# Editing a minibinder against LptB

The target is the lipopolysaccharide export system ATP-binding protein LptB.

Target sequence: MATLTAKNLAKAYKGRRVVEDVSLTVNSGEIVGLLGPNGAGKTTTFYMVVGIVPRDAGNIIIDDEDISLLPLHARARRGIGYLPQEASIFRRLSVFDNLMAVLQIRDDLTAEQREDRANELMEEFHIEHLRDSMGQALSGGERRRVEIARALAANPKFILLDEPFAGVDPISVIDIKRIIEHLRDSGSAC

Starting binder: MVEFFKIIKKGGEYYVIFKLSPDDTLVFRFDADDEKFKYLLKLIKKMDGEEVFELFIHNFPPIN

This is the structural model for those sequences.
Amino acid sequence: MATLTAKNLAKAYKGRRVVEDVSLTVNSGEIVGLLGPNGAGKTTTFYMVVGIVPRDAGNIIIDDEDISLLPLHARARRGIGYLPQEASIFRRLSVFDNLMAVLQIRDDLTAEQREDRANELMEEFHIEHLRDSMGQALSGGERRRVEIARALAANPKFILLDEPFAGVDPISVIDIKRIIEHLRDSGSAC
Amino acid sequence: MVEFFKIIKKGGEYYVIFKLSPDDTLVFRFDADDEKFKYLLKLIKKMDGEEVFELFIHNFPPIN
Repeated sequence: MATLTAKNLAKAYKGRRVVEDVSLTVNSGEIVGLLGPNGAGKTTTFYMVVGIVPRDAGNIIIDDEDISLLPLHARARRGIGYLPQEASIFRRLSVFDNLMAVLQIRDDLTAEQREDRANELMEEFHIEHLRDSMGQALSGGERRRVEIARALAANPKFILLDEPFAGVDPISVIDIKRIIEHLRDSGSAC
Repeated sequence: MVEFFKIIKKGGEYYVIFKLSPDDTLVFRFDADDEKFKYLLKLIKKMDGEEVFELFIHNFPPIN
């Protein structure tokens, strides 16, 4: 079990404080999502935790390691995953290759295990029939399934979802939530 | 945000270069015999520069 802690984060832009004093704790296997319109503070908080923007104050800690000064890639390798609100699908890659682009970077998997994992995720997210479809050809619900599956392909300890269901049809939202809860309960990503 | 990216092979290495603005260039270096990069190379040739940049900045250290 691992714990991600943000303590007393602050960020200001041009003298305007967007985040004043925000703390949060996420245990491994928990999924933290931003839902609905929130003002800039929630997204900016996630940006500081992930390493997209520098914090003005506070600390970000995984277990006993202060990671506040680490760059994005180093934080990601320590288990932080992030799904932005905007469409992030690789438009000219197939669904399979969207997953493989992330799986190929993992050091803990063999080539066969990477392909097996891609197939497993496609089955879990009910997108196996789209294997060879290009990302740009997907509907909003299909695209989001692939994007979430790709975020999970990195095997994060903590995943931050920034408005993950914005613009997704209600039936897909229900289905995706069930899939994520199932994978959380049965997966090793906890 | 990414004006362009290009891939250069020089010596035993690949350089993936992103031009972010007239004065801002980000460079990534990989060994030419790195099997993980060889597979990735096939994928990124199909991707646009913003997509490649997003994948790289989250996963690899730049050299500059």

Every structure and binding outcome described here is computed, not measured.

## Round 1: E51->Y + N59->S

Q: How does the E51->Y + N59->S variant compare in affinity with the starting binder, our first template?

A: It is predicted to fall far short, so the template stays. In the binder's second helix, E51 rests on target F90 and hydrogen bonds to the R91 backbone, while N59 touches target I105. The variant has no reliable pose, so neither edit can be singled out.

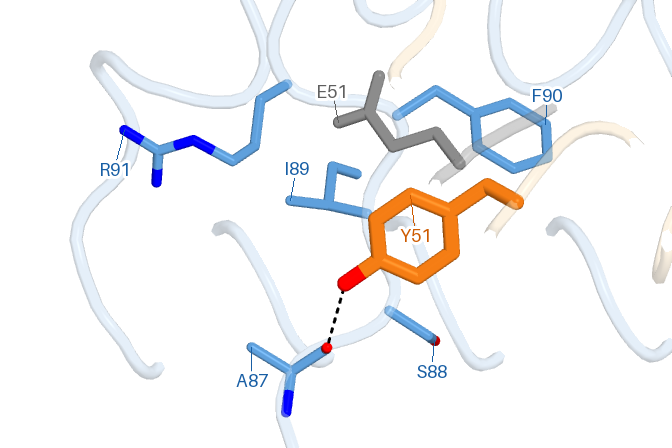
E51->Y near target F90 and R91, with the old side chain gray, the new one orange and target residues blue. Only one of the repeated predictions is pictured each time, with dashes for its possible hydrogen bonds; the text follows the consensus of the predictions, so the two can differ.

## Round 2: E35->K + Y39->R + K46->E + L55->K

Q: What does E35->K + Y39->R + K46->E + L55->K do to binding?

A: It greatly weakens predicted binding and is dropped. Binder E35 has no steady contact, but Y39 lies against target M100 and Q104, K46 against L93, and L55 against F90 and I105. Charges at 39 and 55 may suit these largely nonpolar partners poorly, though the variant's placement is too uncertain to tell.

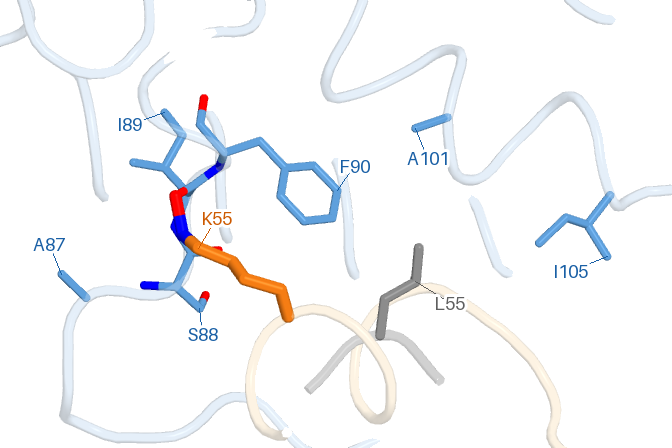
L55->K near target F90, A101 and I105.

## Round 3: I57->K

Q: Is this binder improved by I57->K?

A: It appears so in the prediction, and the variant becomes the template. In the second helix, I57 only grazes target L72 and H73, whereas K57 settles against L72. Lysine's long hydrocarbon stem may reach the leucine while leaving its charge in water.

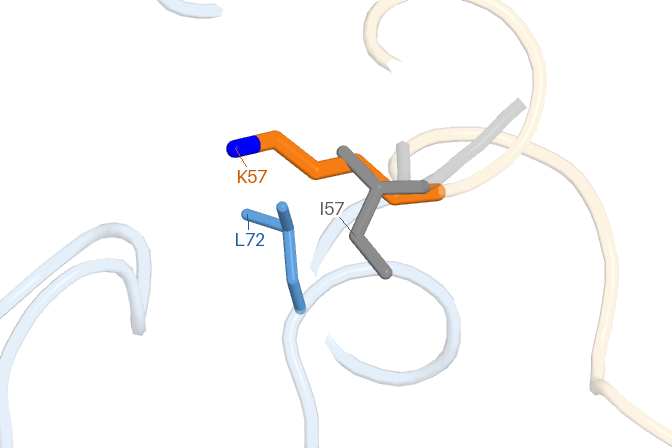
I57->K beside target L72.

## Round 4: Y39->F + L43->K + F60->Y + P61->N

Q: Would the binder bind better or worse after Y39->F + L43->K + F60->Y + P61->N?

A: Much worse, by prediction, so the template stands. In the first helix, Y39 meets target M100 and Q104, and L43 meets D97, M100 and A101. Loop residues F60 and P61 touch target I105 and H73. Burying a lysine at 43 could be costly, but no dependable complex emerges to check this.

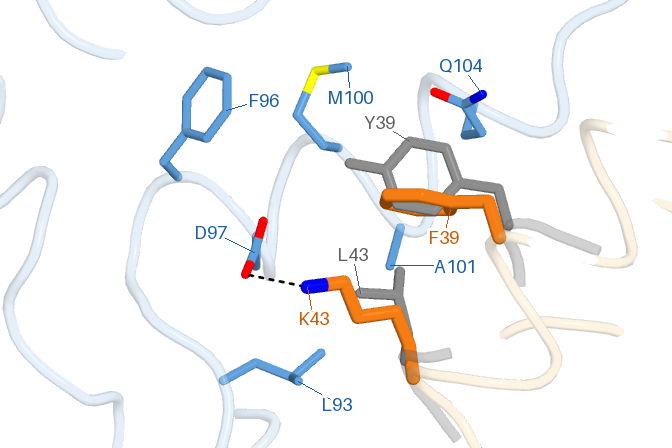
L43->K and Y39->F near target D97, M100, A101 and Q104.

## Round 5: K36->Q + K46->R + E51->K + P61->M

Q: How does K36->Q + K46->R + E51->K + P61->M compare with the template?

A: Its predicted affinity is far lower, and it is discarded. Binder Q36 trades the salt bridge to target D107 for hydrogen bonds with the backbone of Q104 through R106. R46 adds one to the target's R92 backbone, and M61 still touches H73. However, K51 loses the bond to the target's R91 backbone, and binder L55 leaves F90. The new bonds may not repay these losses.

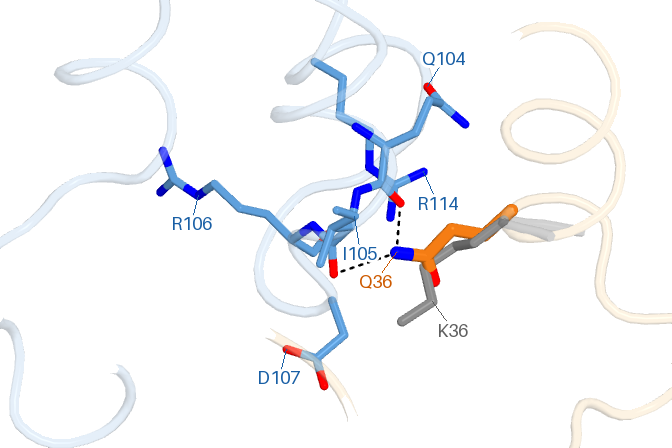
K36->Q near target Q104, I105, R106 and D107.

## Round 6: D48->E + H58->R + N59->Y + P61->E

Q: What does D48->E + H58->R + N59->Y + P61->E do to binding?

A: It strengthens predicted binding, and all four edits enter the template. In a binder loop, E48 forms a salt bridge with target R92, where D48 has no steady partner. R58 keeps the contact with target L72 and adds a hydrogen bond to the I80 backbone. Y59 extends from target I105 alone to A76, V102 and A154, and its backbone bonds to R77. E61 stays on target H73. A large ring filling a nonpolar patch is a plausible benefit, but the edits share the credit.

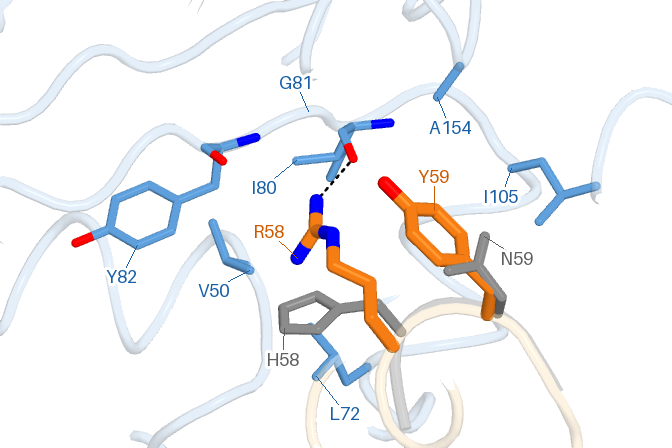
N59->Y and H58->R among target L72, I80, I105 and A154.

## Round 7: K36->H + K57->L + R58->V + E61->K

Q: Is this binder improved by K36->H + K57->L + R58->V + E61->K?

A: It appears not; predicted binding worsens sharply, and the template holds. Binder H36 hydrogen bonds to target Q104 but gives up the D107 salt bridge. L57, like K57 in this template, only brushes target L72 and H73. The short V58 loses the bond to the target's I80 backbone and most of its contact with L72. K61 adds contact with target R77, another positive residue. Lost reach at 58 may be part of the cost.

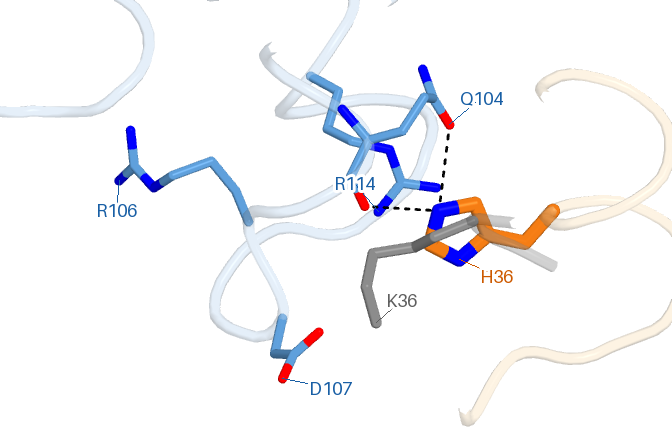
K36->H near target Q104, D107 and R114.

## Round 8: V27->I + K36->R

Q: Would the binder bind better or worse after V27->I + K36->R?

A: Neither; predicted binding is similar, so the template is kept. Binder position 27, in a strand, has no steady target contact either way. R36 swaps the salt bridge with target D107 for simple packing and bonds to the Q104 backbone, while nearing the like charge of R114. These effects may cancel.

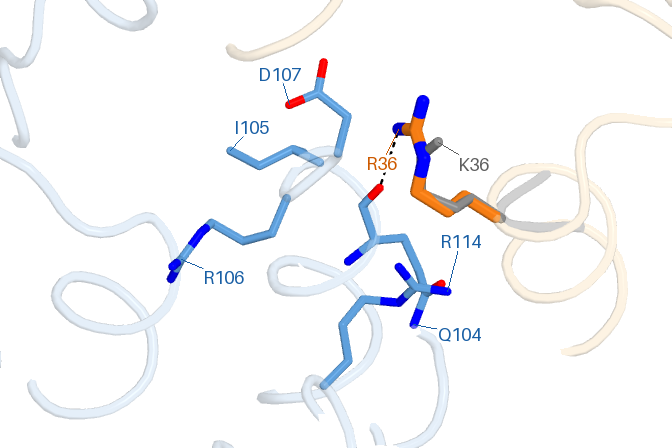
K36->R near target Q104, D107 and R114.

## Round 9: F4->E + K36->R

Q: How does the F4->E + K36->R variant compare with the template?

A: It is predicted to outperform it, and both edits carry forward. Binder R36 makes the same trade as in round 8, which suggests that F4->E matters, though it is never tried alone. Position 4, in the first strand, has no steady target contact before or after, so contacts do not explain the gain.

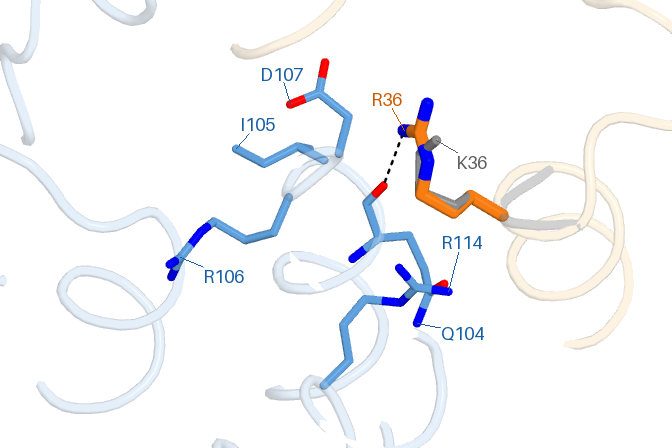
K36->R beside target Q104, D107 and R114.

## Round 10: Y39->N

Q: What does Y39->N do to binding?

A: It weakens predicted binding, so Y39 stays. The tyrosine spans target M100 and Q104, while the smaller asparagine reaches only Q104. Neighboring binder residues shift too: R36 moves from target Q104 to the I105 backbone, and L43 from L93 to M100. The ring probably supplies packing that a short polar group cannot.

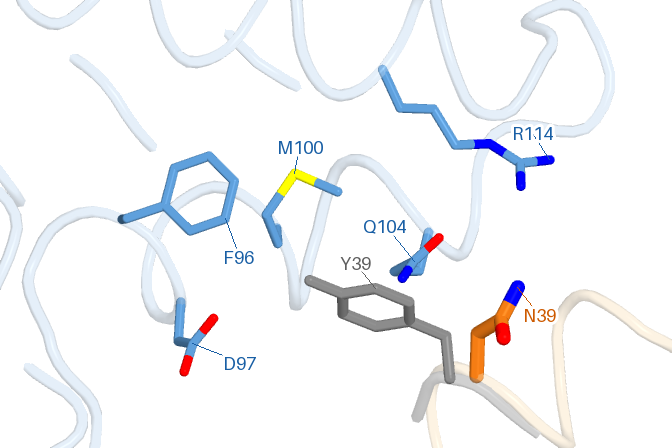
Y39->N near target M100 and Q104.

## Round 11: F18->L + Y39->N

Q: Is this binder improved by F18->L + Y39->N?

A: It appears not; predicted binding is far worse, and neither edit is kept. Binder N39 again loses target M100, and neither its hydrogen bond to Q104 nor a salt bridge from binder E48 to target R91 compensates. Strand position 18 has no steady target contact, so the steeper drop might reflect a disturbed binder fold.

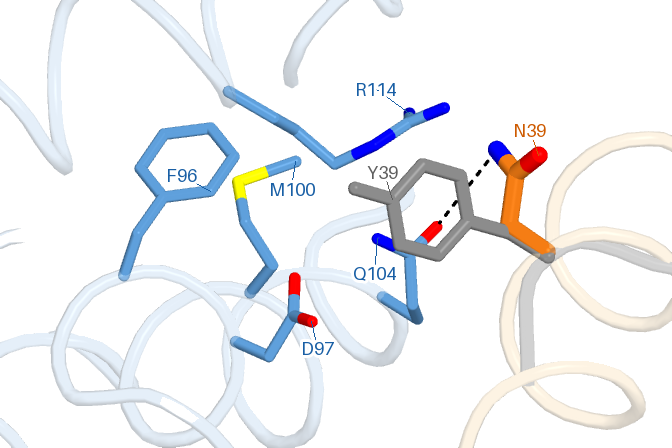
Y39->N beside target M100 and Q104.

## Round 12: K19->R

Q: Would the binder bind better or worse after K19->R?

A: Neither, according to the prediction, and the template is unchanged. The edit preserves the charge at a binder strand position that has no lasting contact with the target.

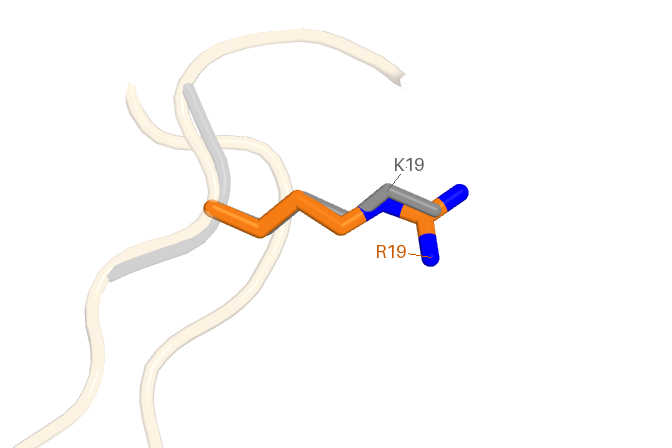
K19->R, with no target residue close enough to draw.

## Round 13: Y39->N + L40->V

Q: How does Y39->N + L40->V compare with the template?

A: It falls far short in predicted affinity and is set aside. Binder N39 bonds to the target's Q104 backbone but again misses M100. The shorter V40 keeps target Q104 and exchanges A101 for I105, while binder R36 leaves Q104 and approaches the positive R77. Shrinking two adjacent side chains probably unsettles the first helix's fit.

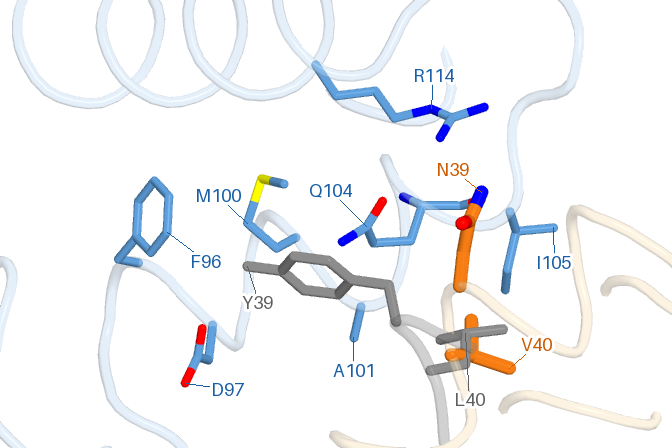
Y39->N and L40->V near target M100, A101, Q104 and I105.

## Round 14: L43->M + E48->L + K57->N + Y59->Q

Q: What does L43->M + E48->L + K57->N + Y59->Q do to binding?

A: It weakens predicted binding severely, so the template remains. There, binder L43 contacts target L93, D97 and A101, E48 now only skims R92, K57 rests on L72, and Y59 covers V102, I105 and A154. Losing that ring is a plausible cause, but the variant cannot be placed with confidence.

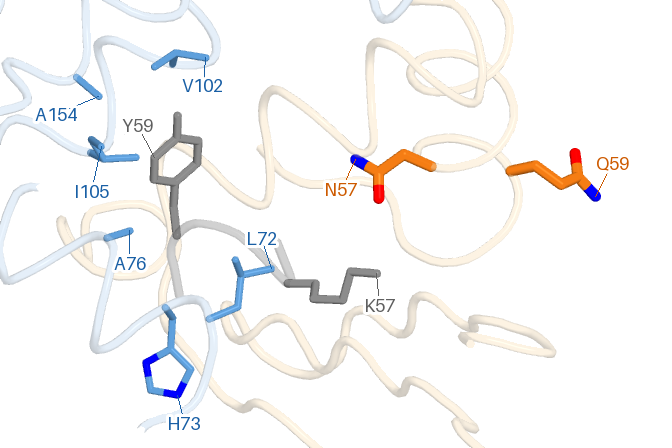
Y59->Q and K57->N, overlaid on the template's pose, near target L72, V102, I105 and A154.

## Round 15: D23->E

Q: Is this binder improved by D23->E?

A: It appears not; predicted binding hardly changes, and D23 stays. Neither acid makes a steady target contact from this binder loop.

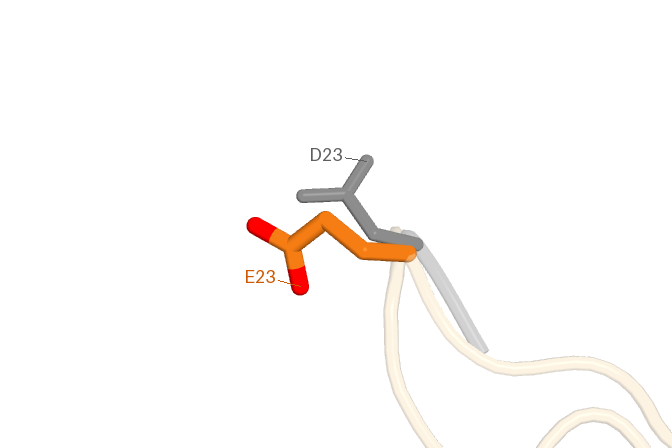
D23->E, with no target residue near enough to show.

## What the target wants

The best design is the round 9 template, carrying F4->E + K36->R + D48->E + I57->K + H58->R + N59->Y + P61->E. It has a confidently modelled interface and is predicted to bind far better than the start.

Final binder: MVEEFKIIKKGGEYYVIFKLSPDDTLVFRFDADDERFKYLLKLIKKMEGEEVFELFKRYFEPIN

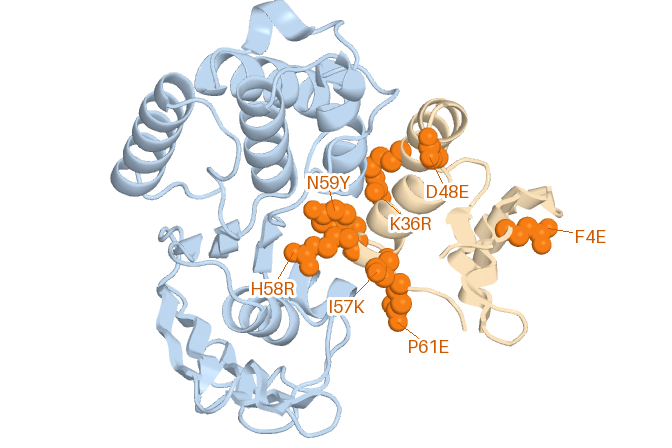
The final complex, with the target pale blue, the binder pale orange and the changed side chains as orange spheres.

The predictions favor broad nonpolar packing edged by long polar side chains. In the binder's first helix, that means a large ring at 39 on target M100 and Q104, leucines at 40 and 43 around A101, and arginine or lysine at 36 near Q104 and D107. Binder K46, M47, E51 and L55 cover target L93 and F90, with E51 also bonding to the R91 backbone.

Further along, the favored set is lysine at 57 on target L72, arginine at 58 reaching the I80 backbone, and tyrosine at 59 on V102, I105 and A154. Binder F60 and E61 rest on target I105 and H73. Of these, only K57 is tested alone.

The clearest thing to avoid is asparagine in place of Y39. Charges at 43 or 55, replacing E51, and shorter side chains at 40, 58 or 59 also accompany large predicted losses, though only in combination with other edits. Extra hydrogen bonds do not reliably make up for lost packing, and conservative swaps away from the interface, at 19 and 23, make little predicted difference.